# Redesigning a minibinder against a GFA family protein

A tryptophan in a loop of the target offers a broad aromatic ring for a binder to rest against. The target is a GFA family protein from Alphaproteobacteria, possibly a single domain of it, and the binder is a helical protein of 85 residues.

Target sequence: MPYTTSCHCGAVSVEMQRRIKKLTRCNCSICRRYGALWAYQQRKAITVTADKGALTSYSWGKKSIEYYRCTNCGCITHYERTDRRPDGSDMSAVNMCNIIGPESIAAVPIRLLDGAGSWKVLREAAEPDLFASPAEEEPDD

Starting binder: SFRRRFAKLKEEVQSDPGLRPYHQEFNFAFEMIEFVFDDYEDKLREKRSSGSSEELEAIYEEFEERMERQLESLEKLLEKAKRLQ

A model of the two together, with the target as the first chain:
């Protein structure tokens, strides 16, 4: 049941071990620009694998949060706290737009979080069309 | 109840625009609290028809300890963020 995400070029992958019960699309400034779809798990339930030099991050302001991306293709892969505890108990957010086998999350409800305004969930529904498979008889190359 | 305490803290955070620079940190704290609730509900579902009273009590005690720790952590984050406004 683990989920595998990969940047487009394959140099960075993030594997998640726990069942995903919800996805979050936030409209705050940074999230809107990334177009990201977040799943949250404790860092100890995540494995990040990257080719040498393939992973970098962006941080601003208080620099308490780092948004990671692939240095080659630019895909945003995950974000987490800068000052994480070593036991991996802190939460991390993984960008599920990078999912391998997207049908595995097609039924998971997406929470539209109004991070730009009220900070409330405006809508929560599955959006299976975001994860539609290619035509049955032709594999996507 | 833990749900009411969480809802009250969440409302306090959500209603204060001065806390926006801490947005992602509060979001992580909220997600951790939701995880603790979800984990407890999953464990109860697994034992609903077959768990002994001792097993159910142990599940609740673990949940209570984790929830108290996480709510206290959220309260401390809120106090820190308000001081720095």

The binder's first two helices meet that tryptophan, Trp119. Its second helix also runs past the target's Tyr40, Gln42 and Met91 toward the basic Arg18, Lys21 and Lys22. All structures and binding effects here are predicted by a model, and none is an experimental result. Each candidate makes changes to the working design, the best so far, and is compared with it.

## P21W/F28V

Binder Pro21 only grazes target Lys62, while Phe28 lies against a broad patch including Tyr40, Ile65, Tyr79, Arg81 and Met91. With tryptophan and valine in their places, the candidate is inferior by the score. Trp21 reaches target Gly61 and Lys62, but Val28 touches only Tyr79. Valine is probably too small for the patch, though the two changes are not separated.

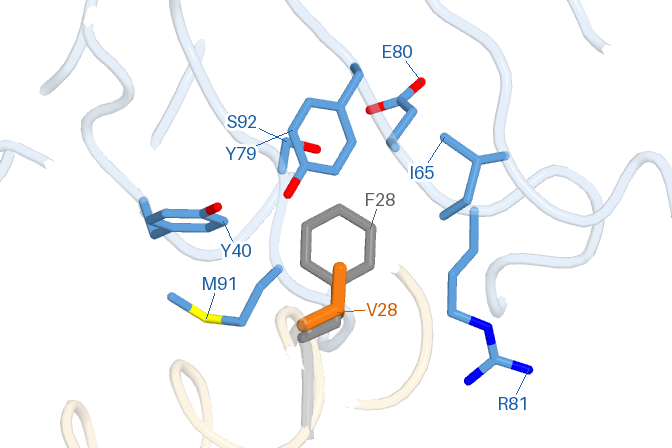
F28V beside target Tyr40, Ile65, Tyr79 and Met91, with the old side chain gray, the new one orange and target residues blue. In every panel, a dashed line is a polar contact in that particular model; the text goes by what most predictions agree on, which may be fewer bonds.

## H23Y/E31L/F35E

Binder His23 touches target Cys28 and Gly115 and hydrogen-bonds to Trp119. Glu31 pairs with target Lys22 and rests on Tyr40, and Phe35 lies against Arg18 and Gln42. The score is essentially unchanged, and the starting design stays. Tyr23 keeps only Trp119, Leu31 meets Tyr40 and Met91, and Glu35 forms a salt bridge to Arg18 while touching Gln42 and Met91. Gains and losses may cancel.

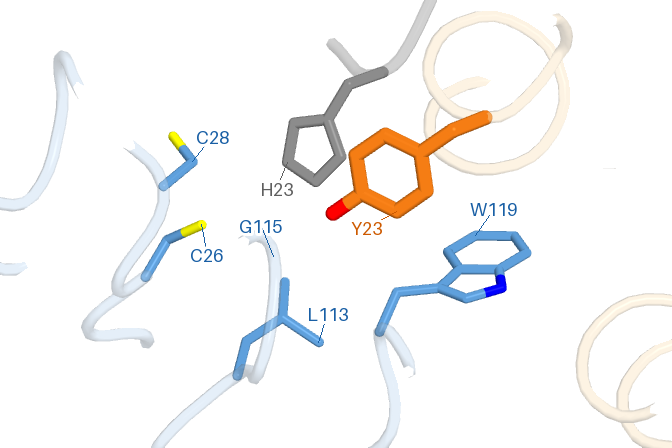
H23Y with target Cys28, Gly115 and Trp119.

## E11S/F26N/F28Y

Binder Glu11 brushes target Lys120, Phe26 rests on Trp119, and Phe28 covers the patch around Ile65. The modelled interface deteriorates. Ser11 and Asn26 have no lasting target contact, and Tyr28 keeps only Arg81 and Met91. Lost nonpolar contact at both aromatic positions is a plausible cause.

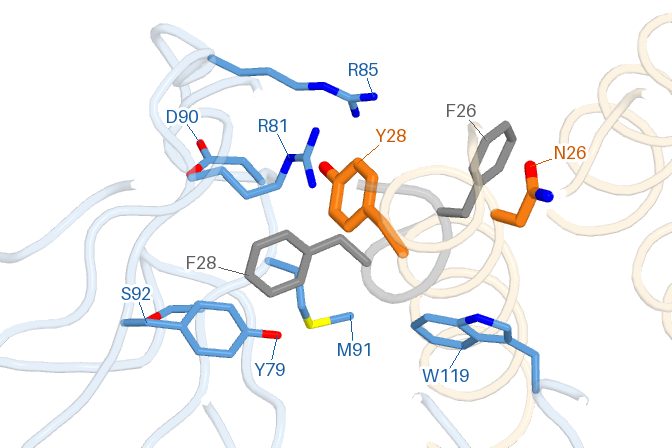
F28Y and F26N with target Arg81, Met91 and Trp119.

## Q14F/R20E

Binder Gln14 leans on target Trp119 and hydrogen-bonds to its backbone, while Arg20 bonds to the backbone of Gly115 and Ala116. This pair is inferior by the score. Phe14 lies against target Ser118 and Trp119, Glu20 loses touch with the target, and binder His23 loses its bond to Trp119. Neither new side chain can donate a hydrogen bond, which may matter beside this loop.

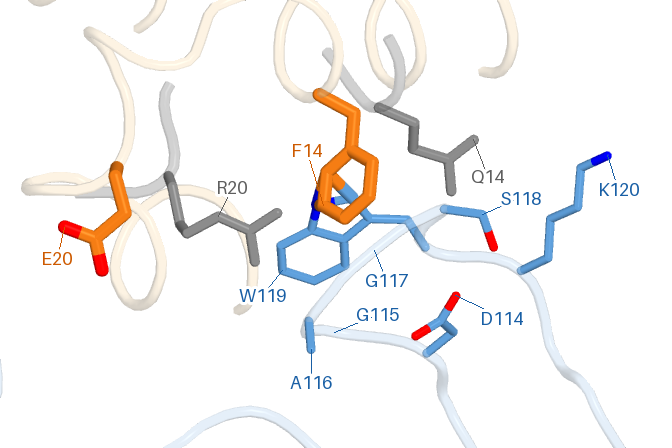
Q14F and R20E along the target loop containing Gly115, Ala116 and Trp119.

## Q24M/E75K

Binder Gln24 sits against target Ile65 and hydrogen-bonds to Tyr67, whereas Glu75, in the third helix, has no regular target contact. The modelled interface improves, and this becomes the working design. Met24 nestles against target Ile65 and Tyr79, and Lys75 remains out of contact. Elsewhere, binder Phe35 gains Met91 and Asp42 pairs with Arg18. A flexible nonpolar side chain plausibly suits position 24, although a contribution from E75K cannot be excluded.

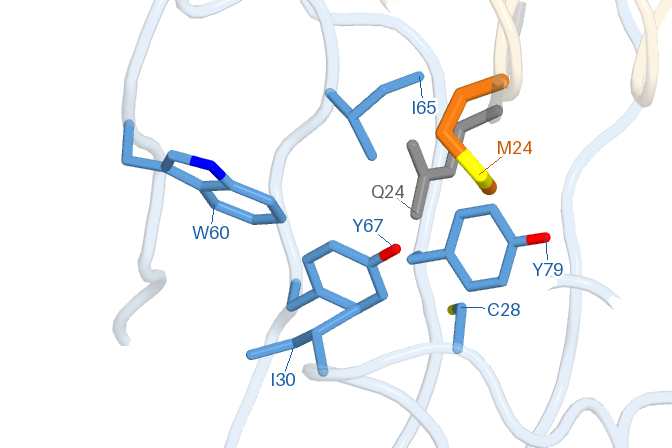
Q24M among target Ile65, Tyr67 and Tyr79.

## R20E/M32F/E34D

In the working design, Arg20 bonds to the backbone of target Ala116 and Gly117, Met32 touches Gln42 and Met91, and Glu34 pairs with Lys22 and Arg111. The candidate is inferior by the score. Glu20 again makes no lasting contact, Phe32 finds only methionine's old partners, and Asp34 keeps just Lys22. The shorter acid and the charge reversal could each contribute.

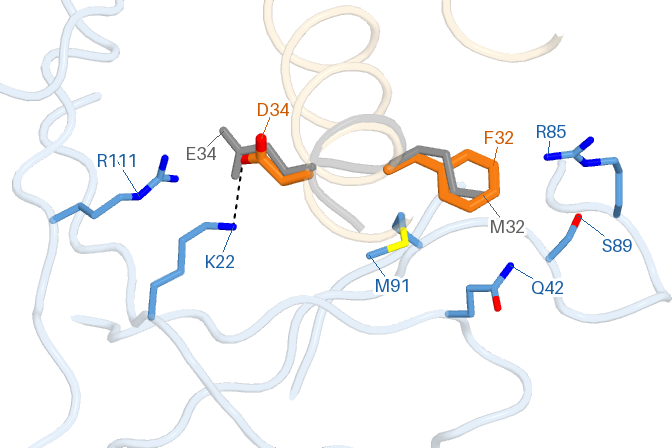
M32F and E34D with target Lys22, Gln42, Met91 and Arg111.

## R20Q/M32Y/K43D

Binder Arg20 holds the backbone of target Ala116 and Gly117, Met32 rests on Gln42 and Met91, and Lys43 has no steady partner. The result is superior by the score, and all three changes enter the working design.

The binder settles into a shifted pose. Tyr32 lies against target Asp90 and Met91, hydrogen-bonding to Asp90 and to the Met91 backbone, and Asp43 forms a salt bridge to Arg18. Tyrosine's hydroxyl and an acid facing the basic patch are both plausible gains, but neither is isolated. Gln20 makes no lasting contact, so arginine's backbone bonds appear dispensable here. Binder His23 now bonds to the Gly115 backbone, and Met24 leaves Ile65.

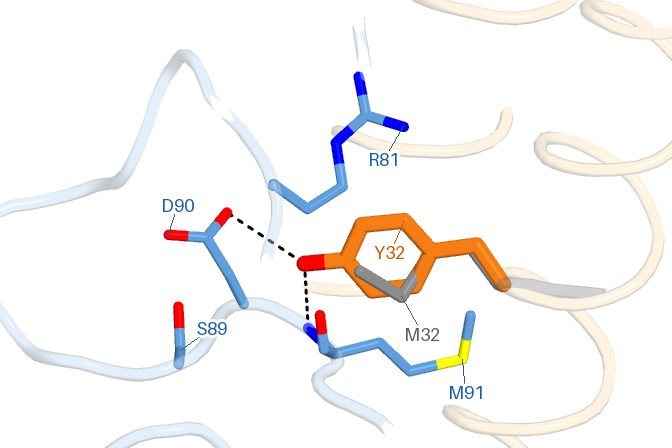
M32Y with target Asp90 and Met91, the old binder laid onto the new pose.

## E25M/D42S/D43Y

Binder Glu25 touches target Lys62, while Asp42 and Asp43 form salt bridges to Lys21 and Arg18. Replacing all three makes the modelled interface deteriorate sharply. The model cannot place this binder reliably, so no new contacts can be read. Removing three acids that face basic residues probably costs much of the charge complementarity.

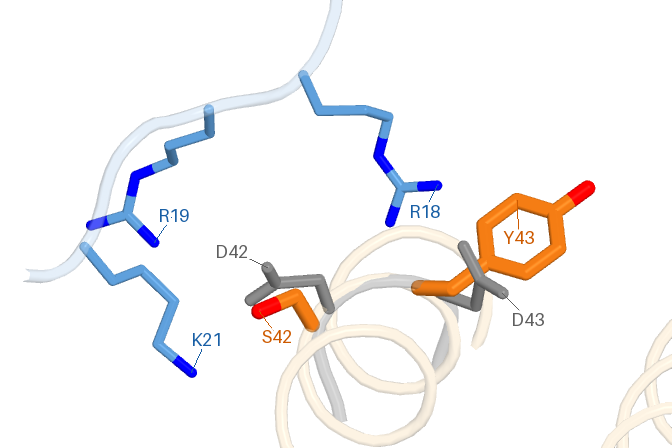
D42S and D43Y near target Arg18, Arg19 and Lys21, the variant laid onto the earlier design's pose.

## R4E/H23G

Binder Arg4 has no regular target contact. His23 bonds to the Gly115 backbone, lies against Ala116, Gly117 and Trp119, and bonds to Trp119 through its own backbone. The candidate is far inferior by the score. Gly23 hardly reaches Trp119, Glu4 stays out of contact, and the pose moves, separating binder Val13 from Trp119 and Met24 from Cys28. Glycine likely leaves a gap against the loop and may also loosen the helix.

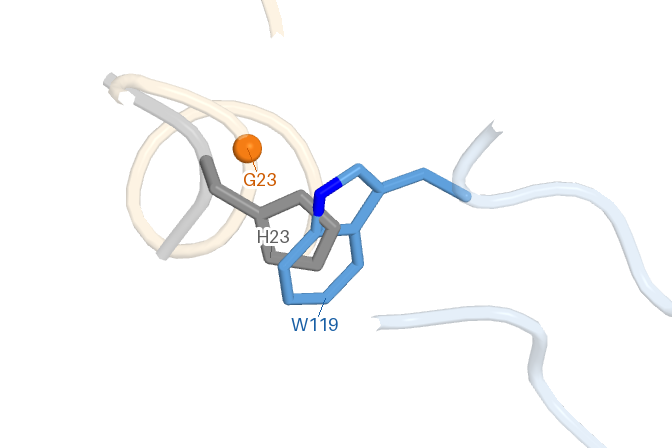
H23G beside target Trp119, the old binder laid onto the new pose.

## H23G/I59V

The same change to binder His23, which fits against the target's Gly115–Trp119 loop, comes with a trim of Ile59, which has no steady target contact. The modelled interface deteriorates. Gly23 only skims Trp119, Val59 finds no partner, and the pose shifts with the same losses at binder Val13 and Met24. The repetition points toward H23G, though the contacts do not explain the smaller penalty.

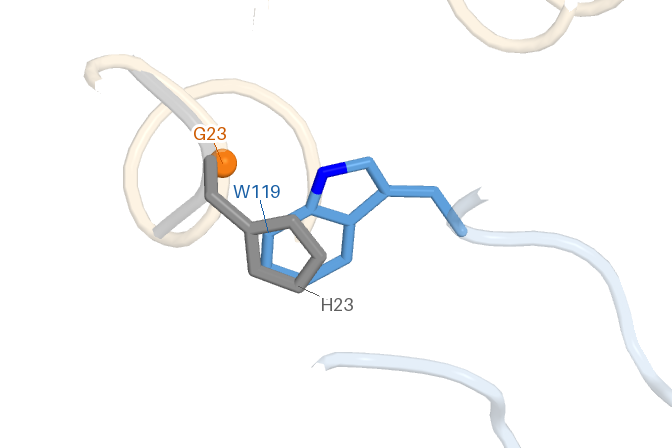
H23G and target Trp119, with the old binder superimposed on the new pose.

## F35S/R69K

Binder Phe35 now spans target Tyr40, Gln41, Gln42 and Met91. Arg69 hydrogen-bonds to Ser89 and lies against Arg85 despite their like charges. By the score, this candidate is greatly inferior. Ser35 just grazes Gln42, Lys69 has no lasting contact, and the pose shifts. Serine presumably lacks the reach that phenylalanine has and that glutamate partly supplied earlier, though R69K may share the cost.

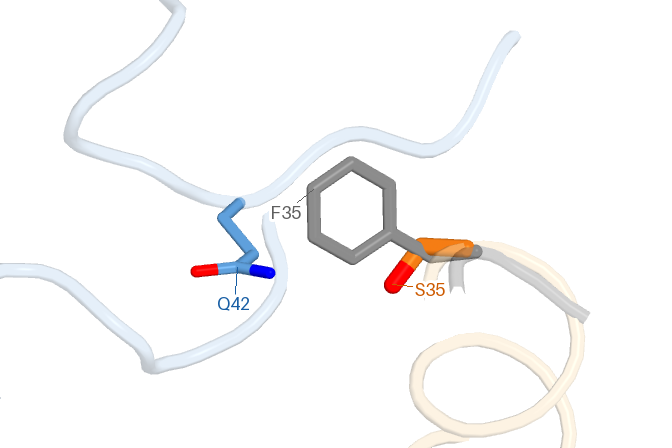
F35S beside target Gln42, the old binder laid onto the new pose.

## Q14L/N27F

Binder Gln14 and Asn27 both rest on target Trp119. With nonpolar replacements, the modelled interface deteriorates. Leu14 meets Lys120, and Phe27 reaches Tyr40, Arg111, Leu113 and Trp119. However, the binder moves, and its Val13 loses Trp119 while His23 loses the Gly115 bond. The larger ring may win its contacts by displacing its neighbours.

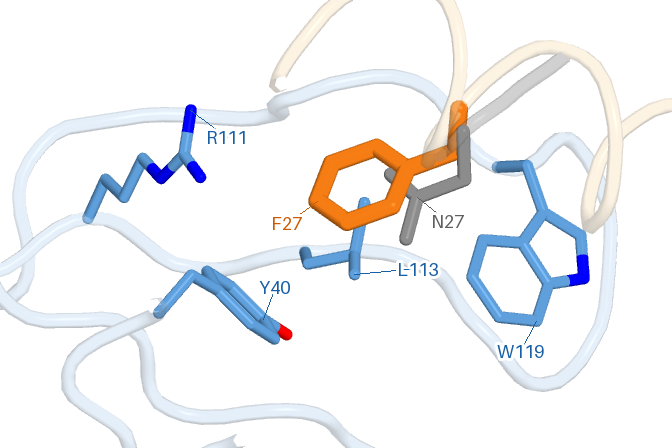
N27F among target Tyr40, Arg111, Leu113 and Trp119, the old binder laid onto the new pose.

## R45Q/R66K

Binder Arg45 touches target Lys21, close to both its positive charge and that of Arg19, while Arg66 rests on Gln42. The candidate is inferior by the score. Gln45 hydrogen-bonds to Lys21, but Lys66 hardly meets Gln42, and binder Tyr32 loses its bond to the Met91 backbone. Any relief of repulsion seems outweighed by the loosening around Gln42 and Met91.

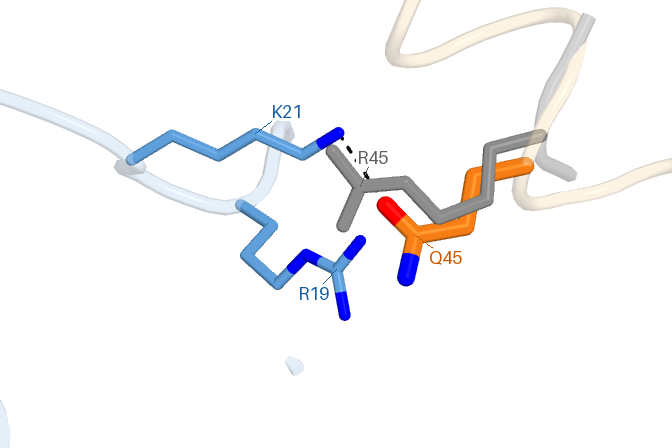
R45Q with target Arg19 and Lys21.

## H23G/E46A/R69K

Binder His23 fits the target's Trp119 loop, Glu46 has no regular partner, and Arg69 meets Arg85 and Ser89. Changing them together makes the modelled interface deteriorate. Gly23 scarcely touches Trp119, neither Ala46 nor Lys69 holds the target, and the pose shifts with the losses seen before for H23G. That shared change is the likeliest cause, and R69K brings no obvious extra penalty here.

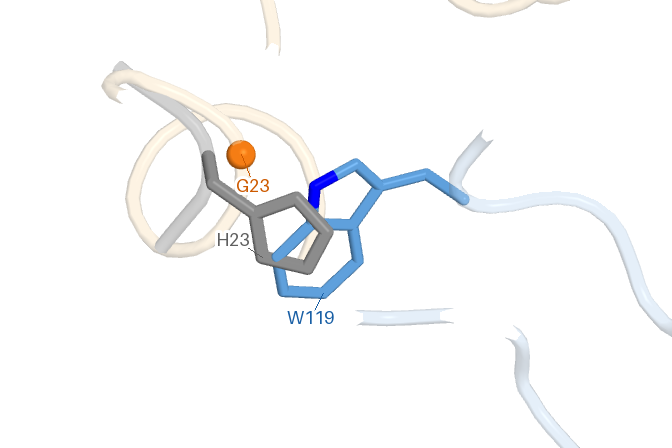
H23G next to target Trp119, with the old binder overlaid on the new pose.

## F30N/D42S

Binder Phe30 lies against target Trp119, and Asp42 forms a salt bridge to Lys21. This pair is far inferior by the score. Asn30 hydrogen-bonds to the Trp119 backbone and Ser42 to Lys21, while binder His23 loses Gly115 and Gly117. Neutral hydrogen bonds seem poor substitutes for aromatic contact and a charge pair. Both candidates carrying D42S fare much worse, though neither isolates it.

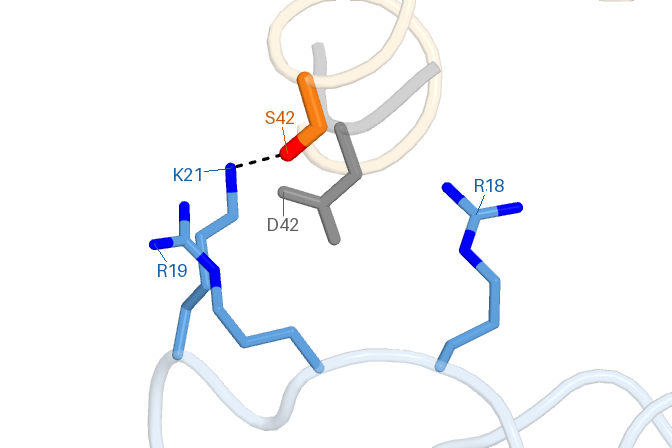
D42S facing target Arg18, Arg19 and Lys21.

## F30M/R69S

Binder Phe30 rests on target Trp119, and Arg69 reaches Arg85 and Ser89. The modelled interface deteriorates steeply. Met30 still touches Trp119, but Ser69 has no lasting contact. Binder Tyr32 loses its bonds to Asp90 and Met91, and Glu31 its bond to Tyr40. Arg69 may steady the region around Tyr32, or position 30 may need a ring.

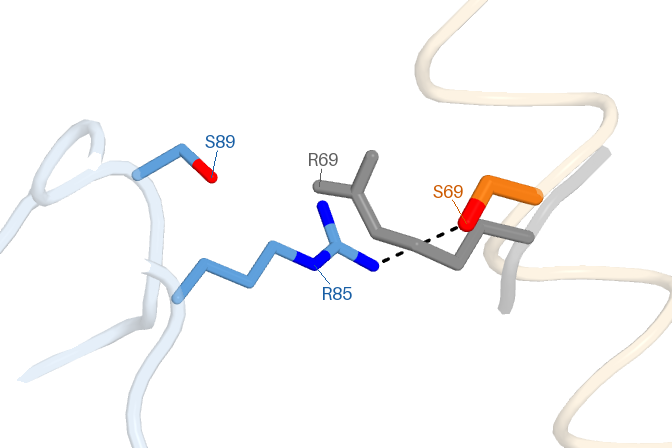
R69S with target Arg85 and Ser89.

## E31R/F35D

Binder Glu31 hydrogen-bonds to target Tyr40, touches Leu113 and pairs with Arg111, while Phe35 covers Tyr40 through Gln42 and Met91. The candidate is much inferior by the score. Arg31 keeps Tyr40 but puts a positive charge beside Arg111, and Asp35 only brushes Gln42. Repulsion and another short side chain at position 35 probably combine.

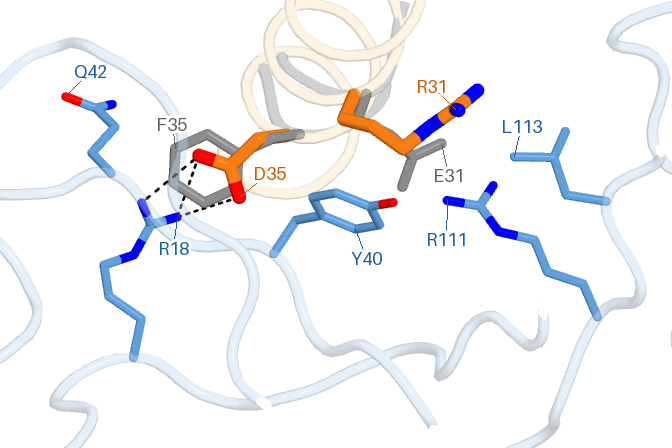
E31R and F35D with target Tyr40, Gln42 and Arg111, the old binder laid onto the new pose.

## R45L/R66Q

Binder Arg45 lies against target Lys21, near Arg19, and Arg66 leans on Gln42. With both made neutral, the modelled interface deteriorates. Leu45 grazes Arg19, and Gln66 grazes Gln42 and Ser89. Binder Tyr32 loses its bond to Asp90, and Asp39 its bond to Gln42. Arginine's reach may help at either position, but the two are only ever changed together.

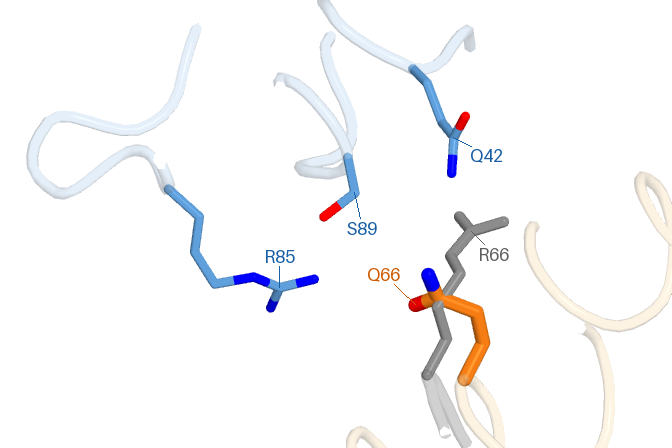
R66Q near target Gln42, Arg85 and Ser89.

## E31Q/D39N

Binder Glu31 engages target Tyr40, Arg111 and Leu113, while Asp39 pairs with Arg18 and hydrogen-bonds to Gln42. The amide versions are inferior by the score. Gln31 keeps only Leu113, and Asn39 hydrogen-bonds to Arg18 and touches Gln42. Since the shapes hardly change, the lost salt bridges are the likely reason.

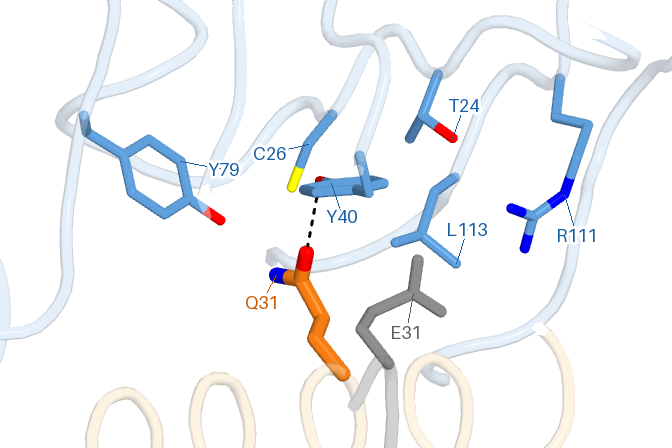
E31Q with target Tyr40, Arg111 and Leu113.

## The resulting design and what the target favors

The best design carries R20Q/Q24M/M32Y/K43D/E75K. It is superior to the start by the score, and its interface is predicted with confidence.

Final binder: SFRRRFAKLKEEVQSDPGLQPYHMEFNFAFEYIEFVFDDYEDDLREKRSSGSSEELEAIYEEFEERMERQLESLKKLLEKAKRLQ

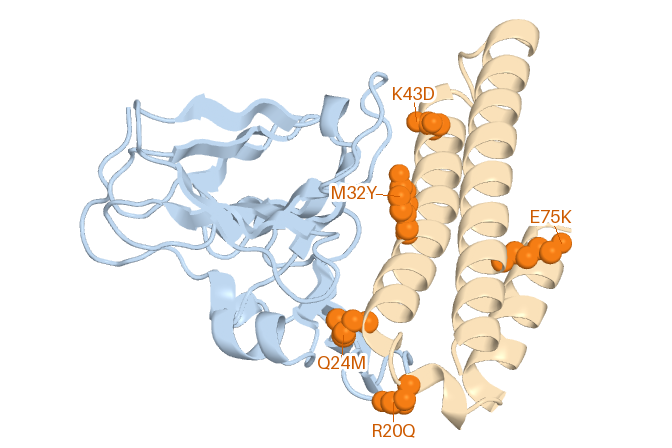
The whole final complex, with the target pale blue, the binder pale orange and side chains that differ from the start as orange spheres.

The predictions favor a second helix that surrounds target Trp119 with His23, Phe26, Asn27 and Phe30, supported by Val13 and Gln14 from the first helix. Position 23 seems to need bulk, since tyrosine appears in a level candidate and every glycine candidate is inferior. Further along, the model favors nonpolar Met24 against target Cys28 and Trp60, Phe28 against Ile65, Tyr32 bonding to Asp90 and Met91, and a large side chain at 35 over Gln42 and Met91.

The target's basic residues are predicted to favor acids on the binder: Glu31 for Arg111, Asp38 for Lys22, Asp39 and Asp43 for Arg18, and Asp42 for Lys21. The model also favors keeping binder Arg45, Arg66 and Arg69, even though Arg45 and Arg69 sit near like charges.

The predictions argue against shrinking the contacting rings, neutralizing several acids, placing a positive charge at 31, or adding bulk that displaces the binder from the Trp119 loop. Because every candidate combines changes, these preferences are inferences from groups of changes.